# A minibinder for a Hymenobacter four-helix bundle protein

Our starting design was a 73-residue minibinder whose three helices and loops lay against the helices of its target, a four-helix bundle protein from Hymenobacter. Every structure and binding effect here was predicted by computation; none was measured.

Target sequence: MHDYRELRVWQDAINLAVEVYQLTSLFPSSEKFNLVSQMNRAAVLVGSNIGEGAGRASNAEFTQFLHYASGSCTELITQIVIAERLGFASKEGAETVSARVQSVHRQIISLIQTLRKG

Starting design: EAFFSSEDSERAERAWREAFAAFREILRAARRRSGHHGHPFTFEEFDLLTDEELKYIDEKFLEALAVLRKERQ

Predicted complex (target, then binder):
């Protein structure tokens, strides 16, 4: 089994976290304990669960962690829509980050399917 | 595309990996305090963190972001 740091999905999850922190750094300071915190937490949980799951002994355990990472992607997508509609994120910024989340989400689902068959 | 470039990217990448590691250790410590074990990390576990732990997590990631921004100048 290869080091999880070589996994494309983990590398992209790190990129996602960077992009979310960059996006939320532009939000009003009044949101630091509300939407900013929620988005940053969701983004960090994606990579954290991928990394933790990859270190587990079995594909079943890894799959369990990947399901939680998938849930965090769904949360983040919703929060990005909210941020755009509230005017905290530009349309372009929201679209860029949302595309990254969706790409990571698809990779997680694909990996789960691979682990089920192998 | 790699989101980090060249030798400077390696330093920024290490800073982000260290921030993730620190974050995971804080969550694991909170689980030990509360009796939670062996499960994937959830949003609900952030409710187990103190304000000081939450602040520390944010500081670690913001420091890692600052490293990346400096290297891109």
């Amino acid at each position: 089994m290869h080091d999880y740091r070589e996994l494309r999905v983990w590398q992209d999850a790190i990129n996602l976290a960077v992009e979310v922190y960059q996006l939320t750094s532009l939000f009003p300071s009044s949101e630091k304990f509300n939407l900013v915190s929620q988005m940053n937490r969701a983004a960090v949980l994606v990579g954290s669960n991928i990394g933790e799951g990859a270190g587990r002994a079995s594909n079943a355990e890894f799959t369990q962690f990947l399901h939680y990472a998938s849930g965090s992607c769904t949360e983040l997508i919703t929060q990005i829509v909210i941020a755009e509609r509230l005017g905290f994120a530009s349309k372009e910024g929201a679209e860029t980050v949302s595309a990254r989340v969706q790409s990571v989400h698809r990779q997680i689902i694909s990996l789960i399917q691979t682990l089920r068959k192998g | 595309e790699a989101f980090f470039s060249s030798e400077d990217s390696e330093r920024a990448e290490r800073a982000w990996r260290e921030a993730f590691a620190a974050f995971r250790e804080i969550l694991r410590a909170a689980r030990r305090r509360s009796g939670h074990h062996g499960h994937p990390f959830t949003f609900e576990e952030f409710d187990l963190l103190t304000d000081e732990e939450l602040k520390y997590i944010d500081e670690k990631f913001l420091e890692a972001l600052a490293v990346l921004r400096k290297e891109r100048q």

The binder's first helix set Trp16, Phe20 and Phe23 on a largely nonpolar target surface that included Ile14, Val18, Val44 and Leu45. The following loop reached the target's Asn49 and Tyr68, the second helix covered its Arg41 and Leu45, and the third lay over its Tyr21. Each new design was made from, and compared with, the best so far, which I'll call the incumbent.

## The second helix and the loops

We began with alanine in place of the binder's Phe46. Basically, this pushed predicted binding downward. From the second helix, the ring had rested on the target's Arg41 and Leu45. Alanine held neither, so lost packing was the likely cost.

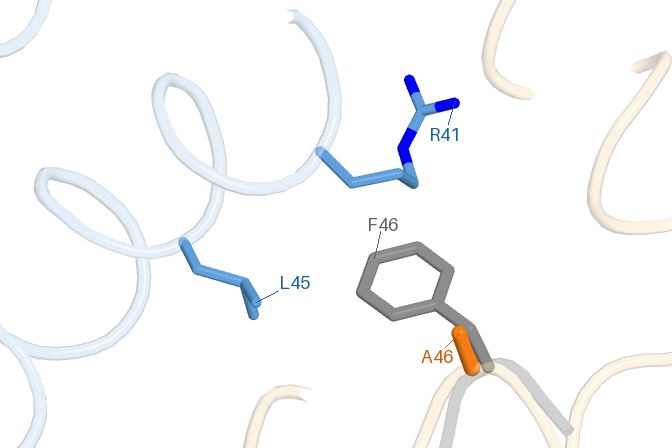
Alanine in place of Phe46 beside target Arg41 and Leu45, with the old side chain gray, the new one orange and target residues blue. Each close-up shows one of several predicted models, with close polar atoms joined by dashes; a bond that most other predictions lack is treated as absent in the text.

Following a mutation to aspartate in place of the binder's Glu1, the complex showed essentially unchanged predicted binding. The terminal glutamate had only grazed target Asn15, and the shorter acid merely brushed target Arg8 and Asn15.

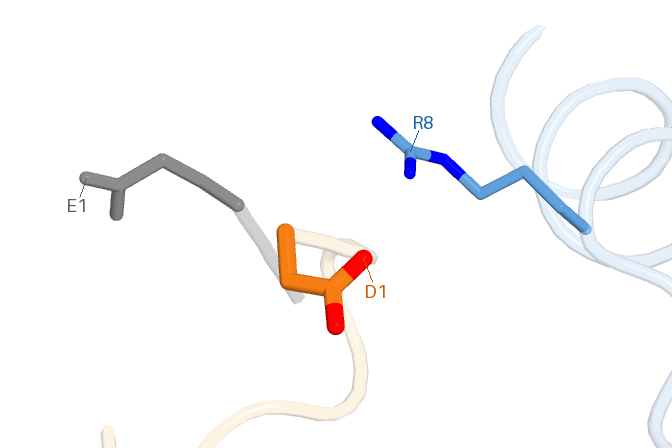
Aspartate in place of Glu1, near target Arg8.

With leucine in place of Ser5 and methionine in place of Phe43, the design was predicted to be a superior binder, and it became the incumbent. Loop position 5 had no lasting target contact before or after. In the second helix, methionine kept the target's Arg41 and Leu45 while trading Ala42 and Glu75 for Gln38. A flexible side chain may have fitted better there, but neither mutation was tried alone.

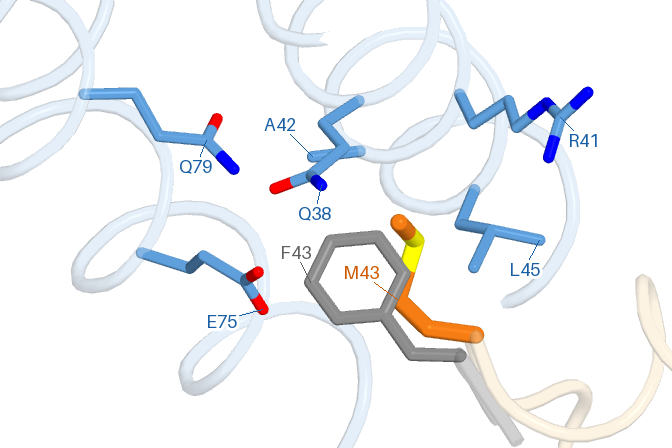
Methionine in place of Phe43, among target Gln38, Arg41, Ala42, Leu45 and Glu75.

Glutamate in place of Phe41, together with tyrosine in place of Arg72, was a large predicted setback. In the binder's central loop, Phe41 had lain against target Ser48, Asn49 and Glu52, its backbone hydrogen-bonded to Asn49. Arg72, in the third helix, had hardly reached target Gln22. This design could not be placed reliably on the target. I suspect the exchange of a ring for an acid beside Glu52, though the pair leaves that open.

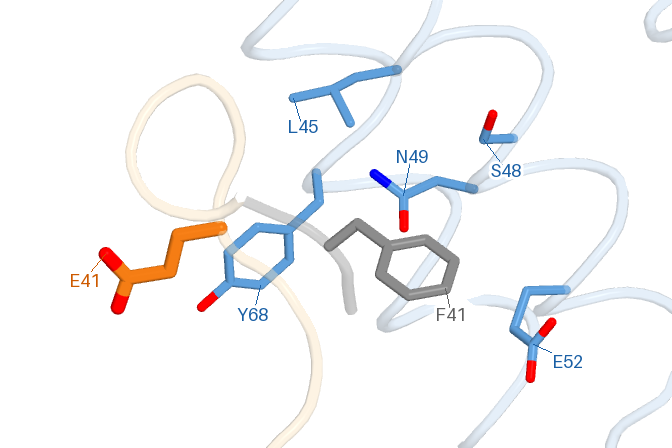
Glutamate in place of Phe41, laid onto the earlier pose near target Ser48, Asn49 and Glu52.

Histidine in place of the binder's Phe4 basically moved predicted binding nowhere. This N-terminal loop residue gave up packing against target Ile14 and only skimmed Gln11 and Asn15, suggesting that the ring contributed little in that pose.

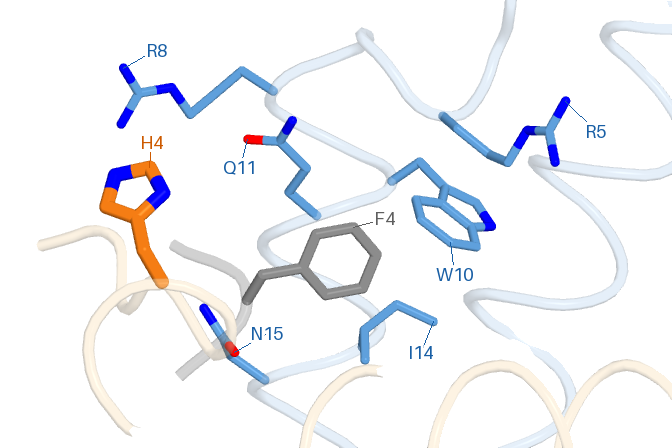
Histidine in place of Phe4, near target Gln11, Ile14 and Asn15.

## Around the target's Val44 and Leu45

Following the introduction of glutamate in place of the binder's Phe46, the modelled complex showed severely impaired binding. Glutamate still leaned on target Arg41 but lost Leu45, and a new salt bridge from binder Asp58 to that arginine did not compensate. Putting a charge where a ring had covered nonpolar surface was probably expensive.

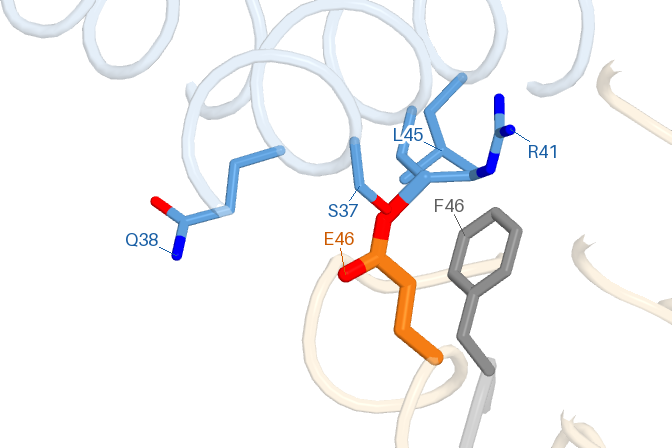
Glutamate in place of Phe46, near target Gln38, Arg41 and Leu45.

With isoleucine in place of Phe23 and serine in place of Arg24, both in the first helix, the design was computed to be a roughly equivalent binder. Position 23 went from covering target Val44, Leu45 and Ser48 to grazing Val44, and position 24 lost its hydrogen bond to target Tyr4. Gains elsewhere, including a salt bridge from binder Arg31 to target Glu52, may have balanced the losses. Neither mutation was kept.

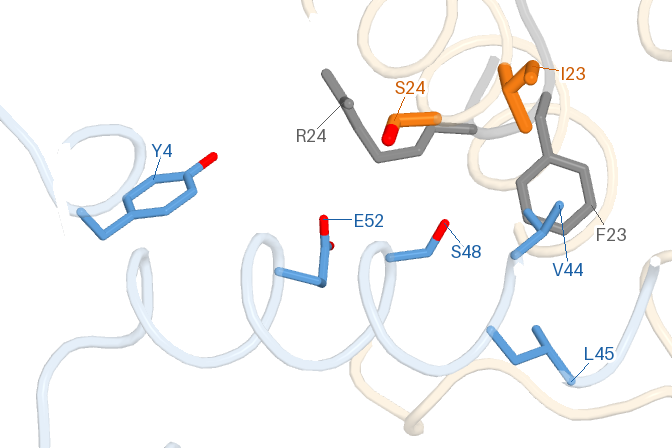
Isoleucine in place of Phe23 and serine in place of Arg24, near target Tyr4, Val44, Leu45 and Ser48.

Leucine in place of the binder's Phe46 was a predicted setback. It retained target Arg41 but let go of Leu45, and binder Arg24 lost its hydrogen bond to target Tyr4. Being hydrophobic was apparently not enough without the ring's reach and shape.

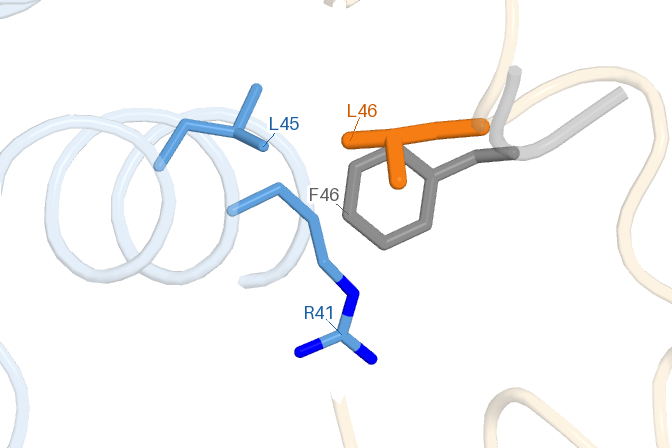
Leucine in place of Phe46, beside target Arg41 and Leu45.

Serine in place of the binder's Phe23 pushed predicted binding upward, giving us a new incumbent. Serine scarcely met target Val44, abandoning the ring's packing. However, binder Arg31 gained a salt bridge to target Glu52, and binder Gly38 a backbone hydrogen bond to target Arg56. Removing bulk may have let the helix and loop settle differently. That salt bridge had also appeared with isoleucine here, in a design that lacked Arg24.

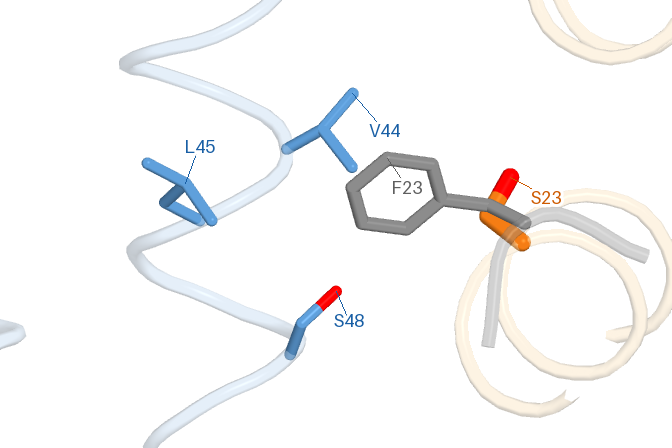
Serine in place of Phe23, facing target Val44, Leu45 and Ser48.

## Across the binder's helices

Following a mutation to methionine in place of the binder's Arg24, the complex showed impaired predicted binding. In this incumbent, arginine made a hydrogen bond to target Tyr4 and a salt bridge to Glu52. Methionine lay against target Ser48 and Glu52 but replaced neither polar interaction, which probably explains the loss.

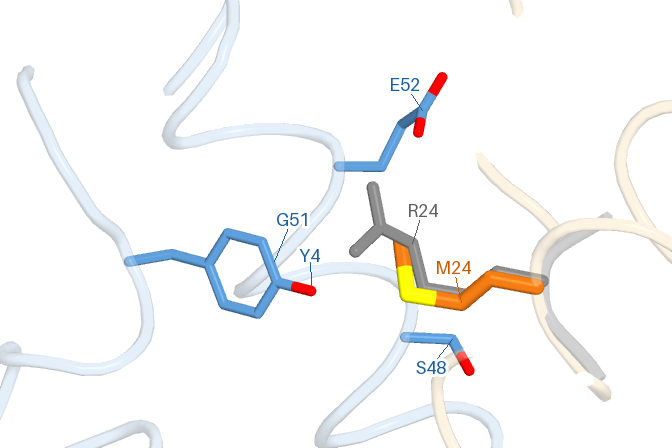
Methionine in place of Arg24, near target Tyr4, Ser48 and Glu52.

With glutamine in place of Arg17 and histidine in place of Phe20, both in the first helix, the design was predicted to be an inferior binder. Glutamine removed a positive charge close to target Arg5 and touched Trp10 and Ile14. Histidine kept target Ile14 but lost Ala17, Val44 and Gly47. Lost packing is a tempting explanation, but either mutation could have been responsible.

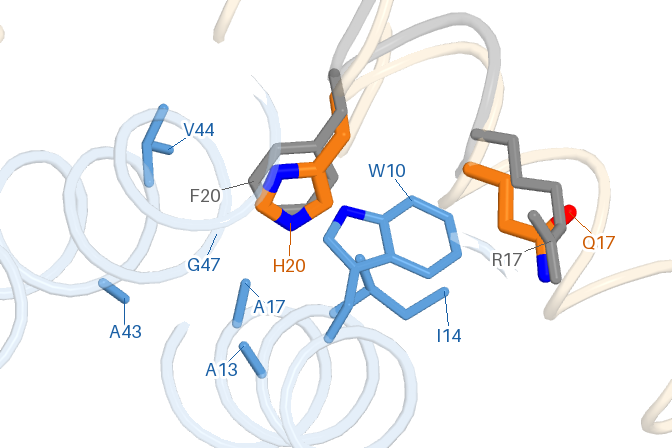
Histidine in place of Phe20 and glutamine in place of Arg17, near target Trp10, Ile14, Ala17 and Val44.

Glutamate in place of Leu54 and threonine in place of Phe61, both in the third helix, were together a major predicted setback. Glutamate turned a glancing contact with target Arg41 into a salt bridge, while threonine kept target Tyr21 but lost Val44. Binder Trp16 also slipped off Tyr21. The new charge pairing seemingly could not repay the disturbed packing, though we cannot apportion the blame.

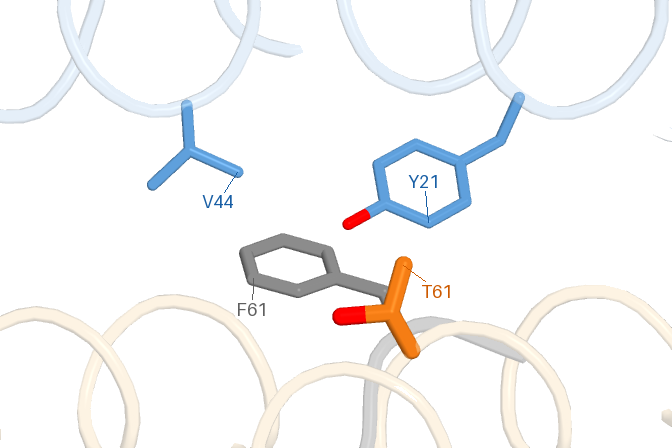
Threonine in place of Phe61, beside target Tyr21 and Val44.

Basically, isoleucine in place of the binder's Phe46 drove predicted binding down. By now the ring touched target Arg41, Val44 and Leu45, and isoleucine missed Val44. Like the other replacements here, it covered less of the patch, which suggests that the broad ring mattered.

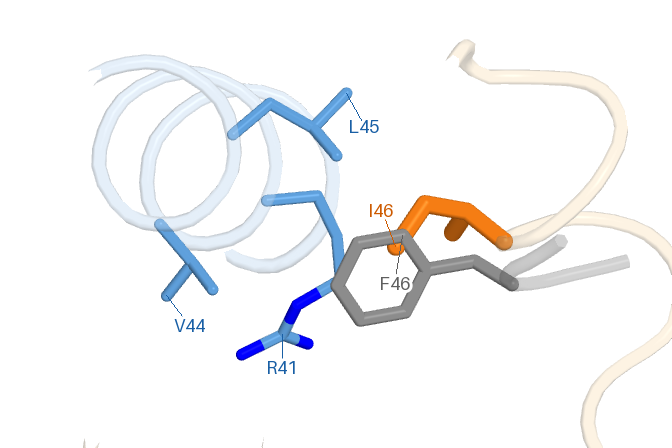
Isoleucine in place of Phe46, beside target Arg41, Val44 and Leu45.

Following the introduction of glutamate in place of the binder's Phe20, the modelled complex showed about the same binding. Glutamate lay against target Trp10 and Ile14, leaving Ala17, Val44 and Gly47, while binder Asp58 gained a hydrogen bond to target Tyr21. The contacts don't readily explain this tolerance, which cautions us against blaming the earlier histidine design on the loss of phenylalanine.

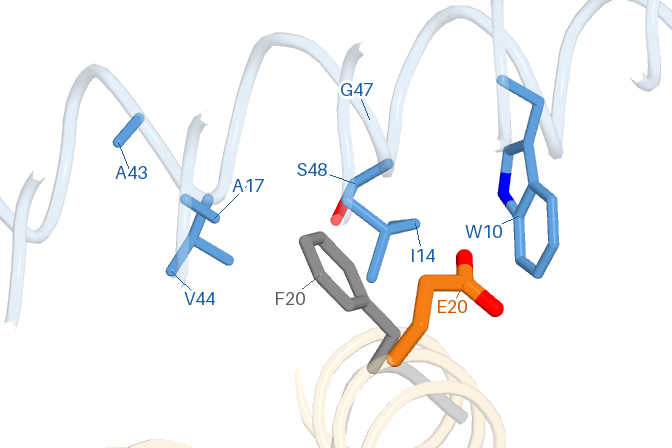
Glutamate in place of Phe20, among target Trp10, Ile14, Ala17 and Val44.

## The rim of the interface

With leucine in place of His36, in the central loop, the design was expected to be a poorer binder. Neither residue made lasting contact with the target, but binder Gly38 lost its backbone hydrogen bond to target Arg56. The mutation may have acted through the loop's shape.

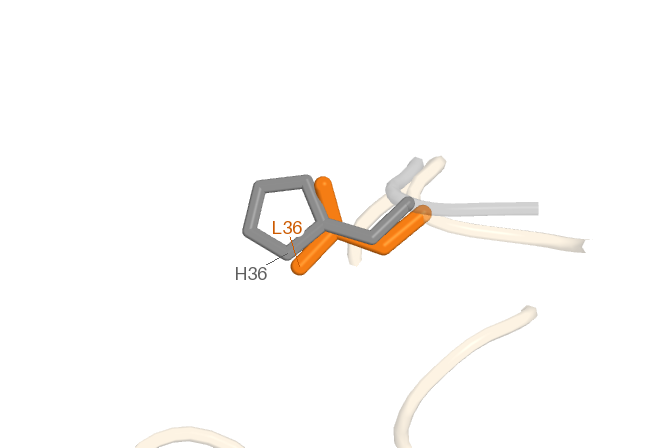
Leucine in place of His36, with no target residue close enough to be drawn.

Isoleucine in place of the binder's Glu7 was a predicted improvement, and this design became the incumbent. Glutamate had no stable partner on the target, whereas isoleucine settled on Val18. Binder Phe4 also gained packing against target Glu19, Gln22 and Leu23. A nonpolar anchor plausibly helped the N-terminal loop lie down on this helix.

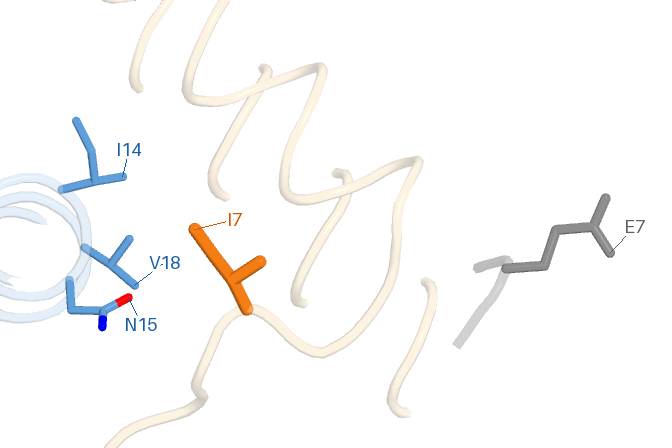
Isoleucine in place of Glu7, with the old binder laid onto the new pose near target Ile14, Asn15 and Val18.

Glutamate in place of the binder's Ala21 basically left predicted binding where it was. This first-helix position went from no regular contact to a salt bridge with target Arg5. Such pairs often gain little, because both charges must give up some contact with water.

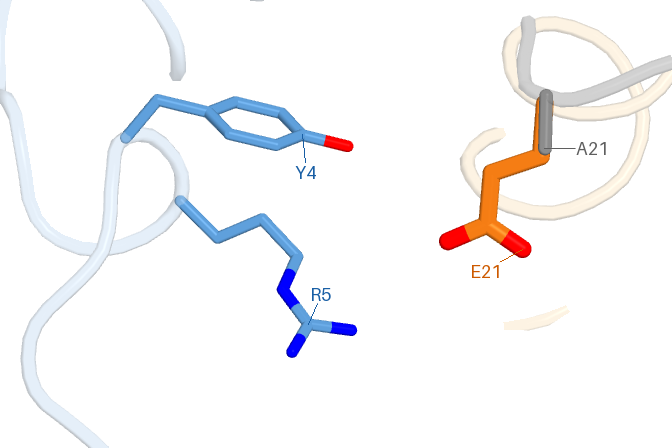
Glutamate in place of Ala21, near target Tyr4 and Arg5.

Following a mutation to methionine in place of the binder's Phe3, predicted binding was much the same. The loop's ring had by then come to rest on target Glu92 and Gly93. Methionine found no consistent contact, so that packing appeared dispensable.

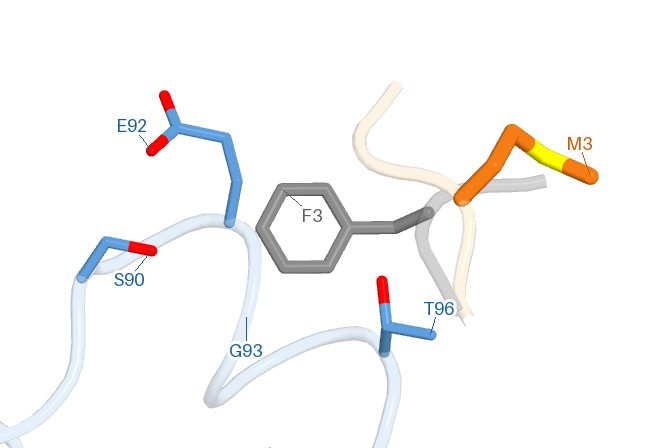
Methionine in place of Phe3, near target Glu92, Gly93 and Thr96.

## The interface as a whole

The best design carried leucine in place of Ser5, isoleucine in place of Glu7, serine in place of Phe23 and methionine in place of Phe43. It was predicted to bind far better than the start, with a confidently modelled interface.

Final design: EAFFLSIDSERAERAWREAFAASREILRAARRRSGHHGHPFTMEEFDLLTDEELKYIDEKFLEALAVLRKERQ

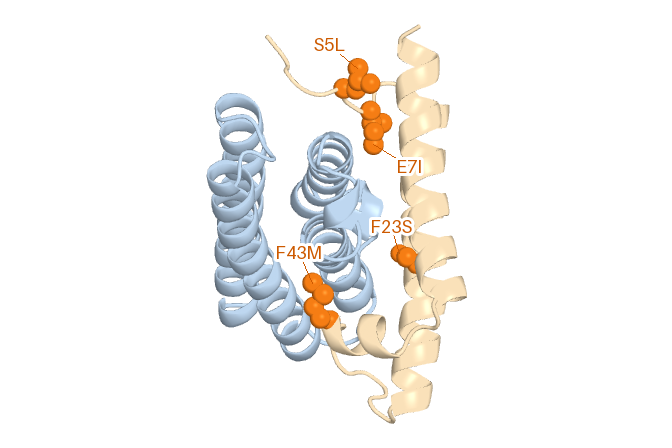
The final complex, with the target pale blue, the binder pale orange and side chains that differ from the start as orange spheres.

So what did this target want? Most clearly, the predictions favored phenylalanine at binder position 46, over target Arg41, Val44 and Leu45. They favored arginine at 24, toward target Tyr4 and Glu52, a small serine at 23, and nonpolar isoleucine at 7, against target Val18. Evidence from paired mutations, which is less certain, supported methionine at 43 with leucine at 5, and aromatic rings at 41, beside target Asn49, and at 61, against target Tyr21 and Val44.

The predictions argued against shrinking or charging the binder's Phe46, making its Arg24 nonpolar, or putting leucine in place of His36, even though that residue stood clear of the target. New salt bridges were no guarantee of a gain. The favored binder kept its aromatic cover on the target's central nonpolar patch, shed bulk at position 23, and held its N-terminal and central loops against the surface.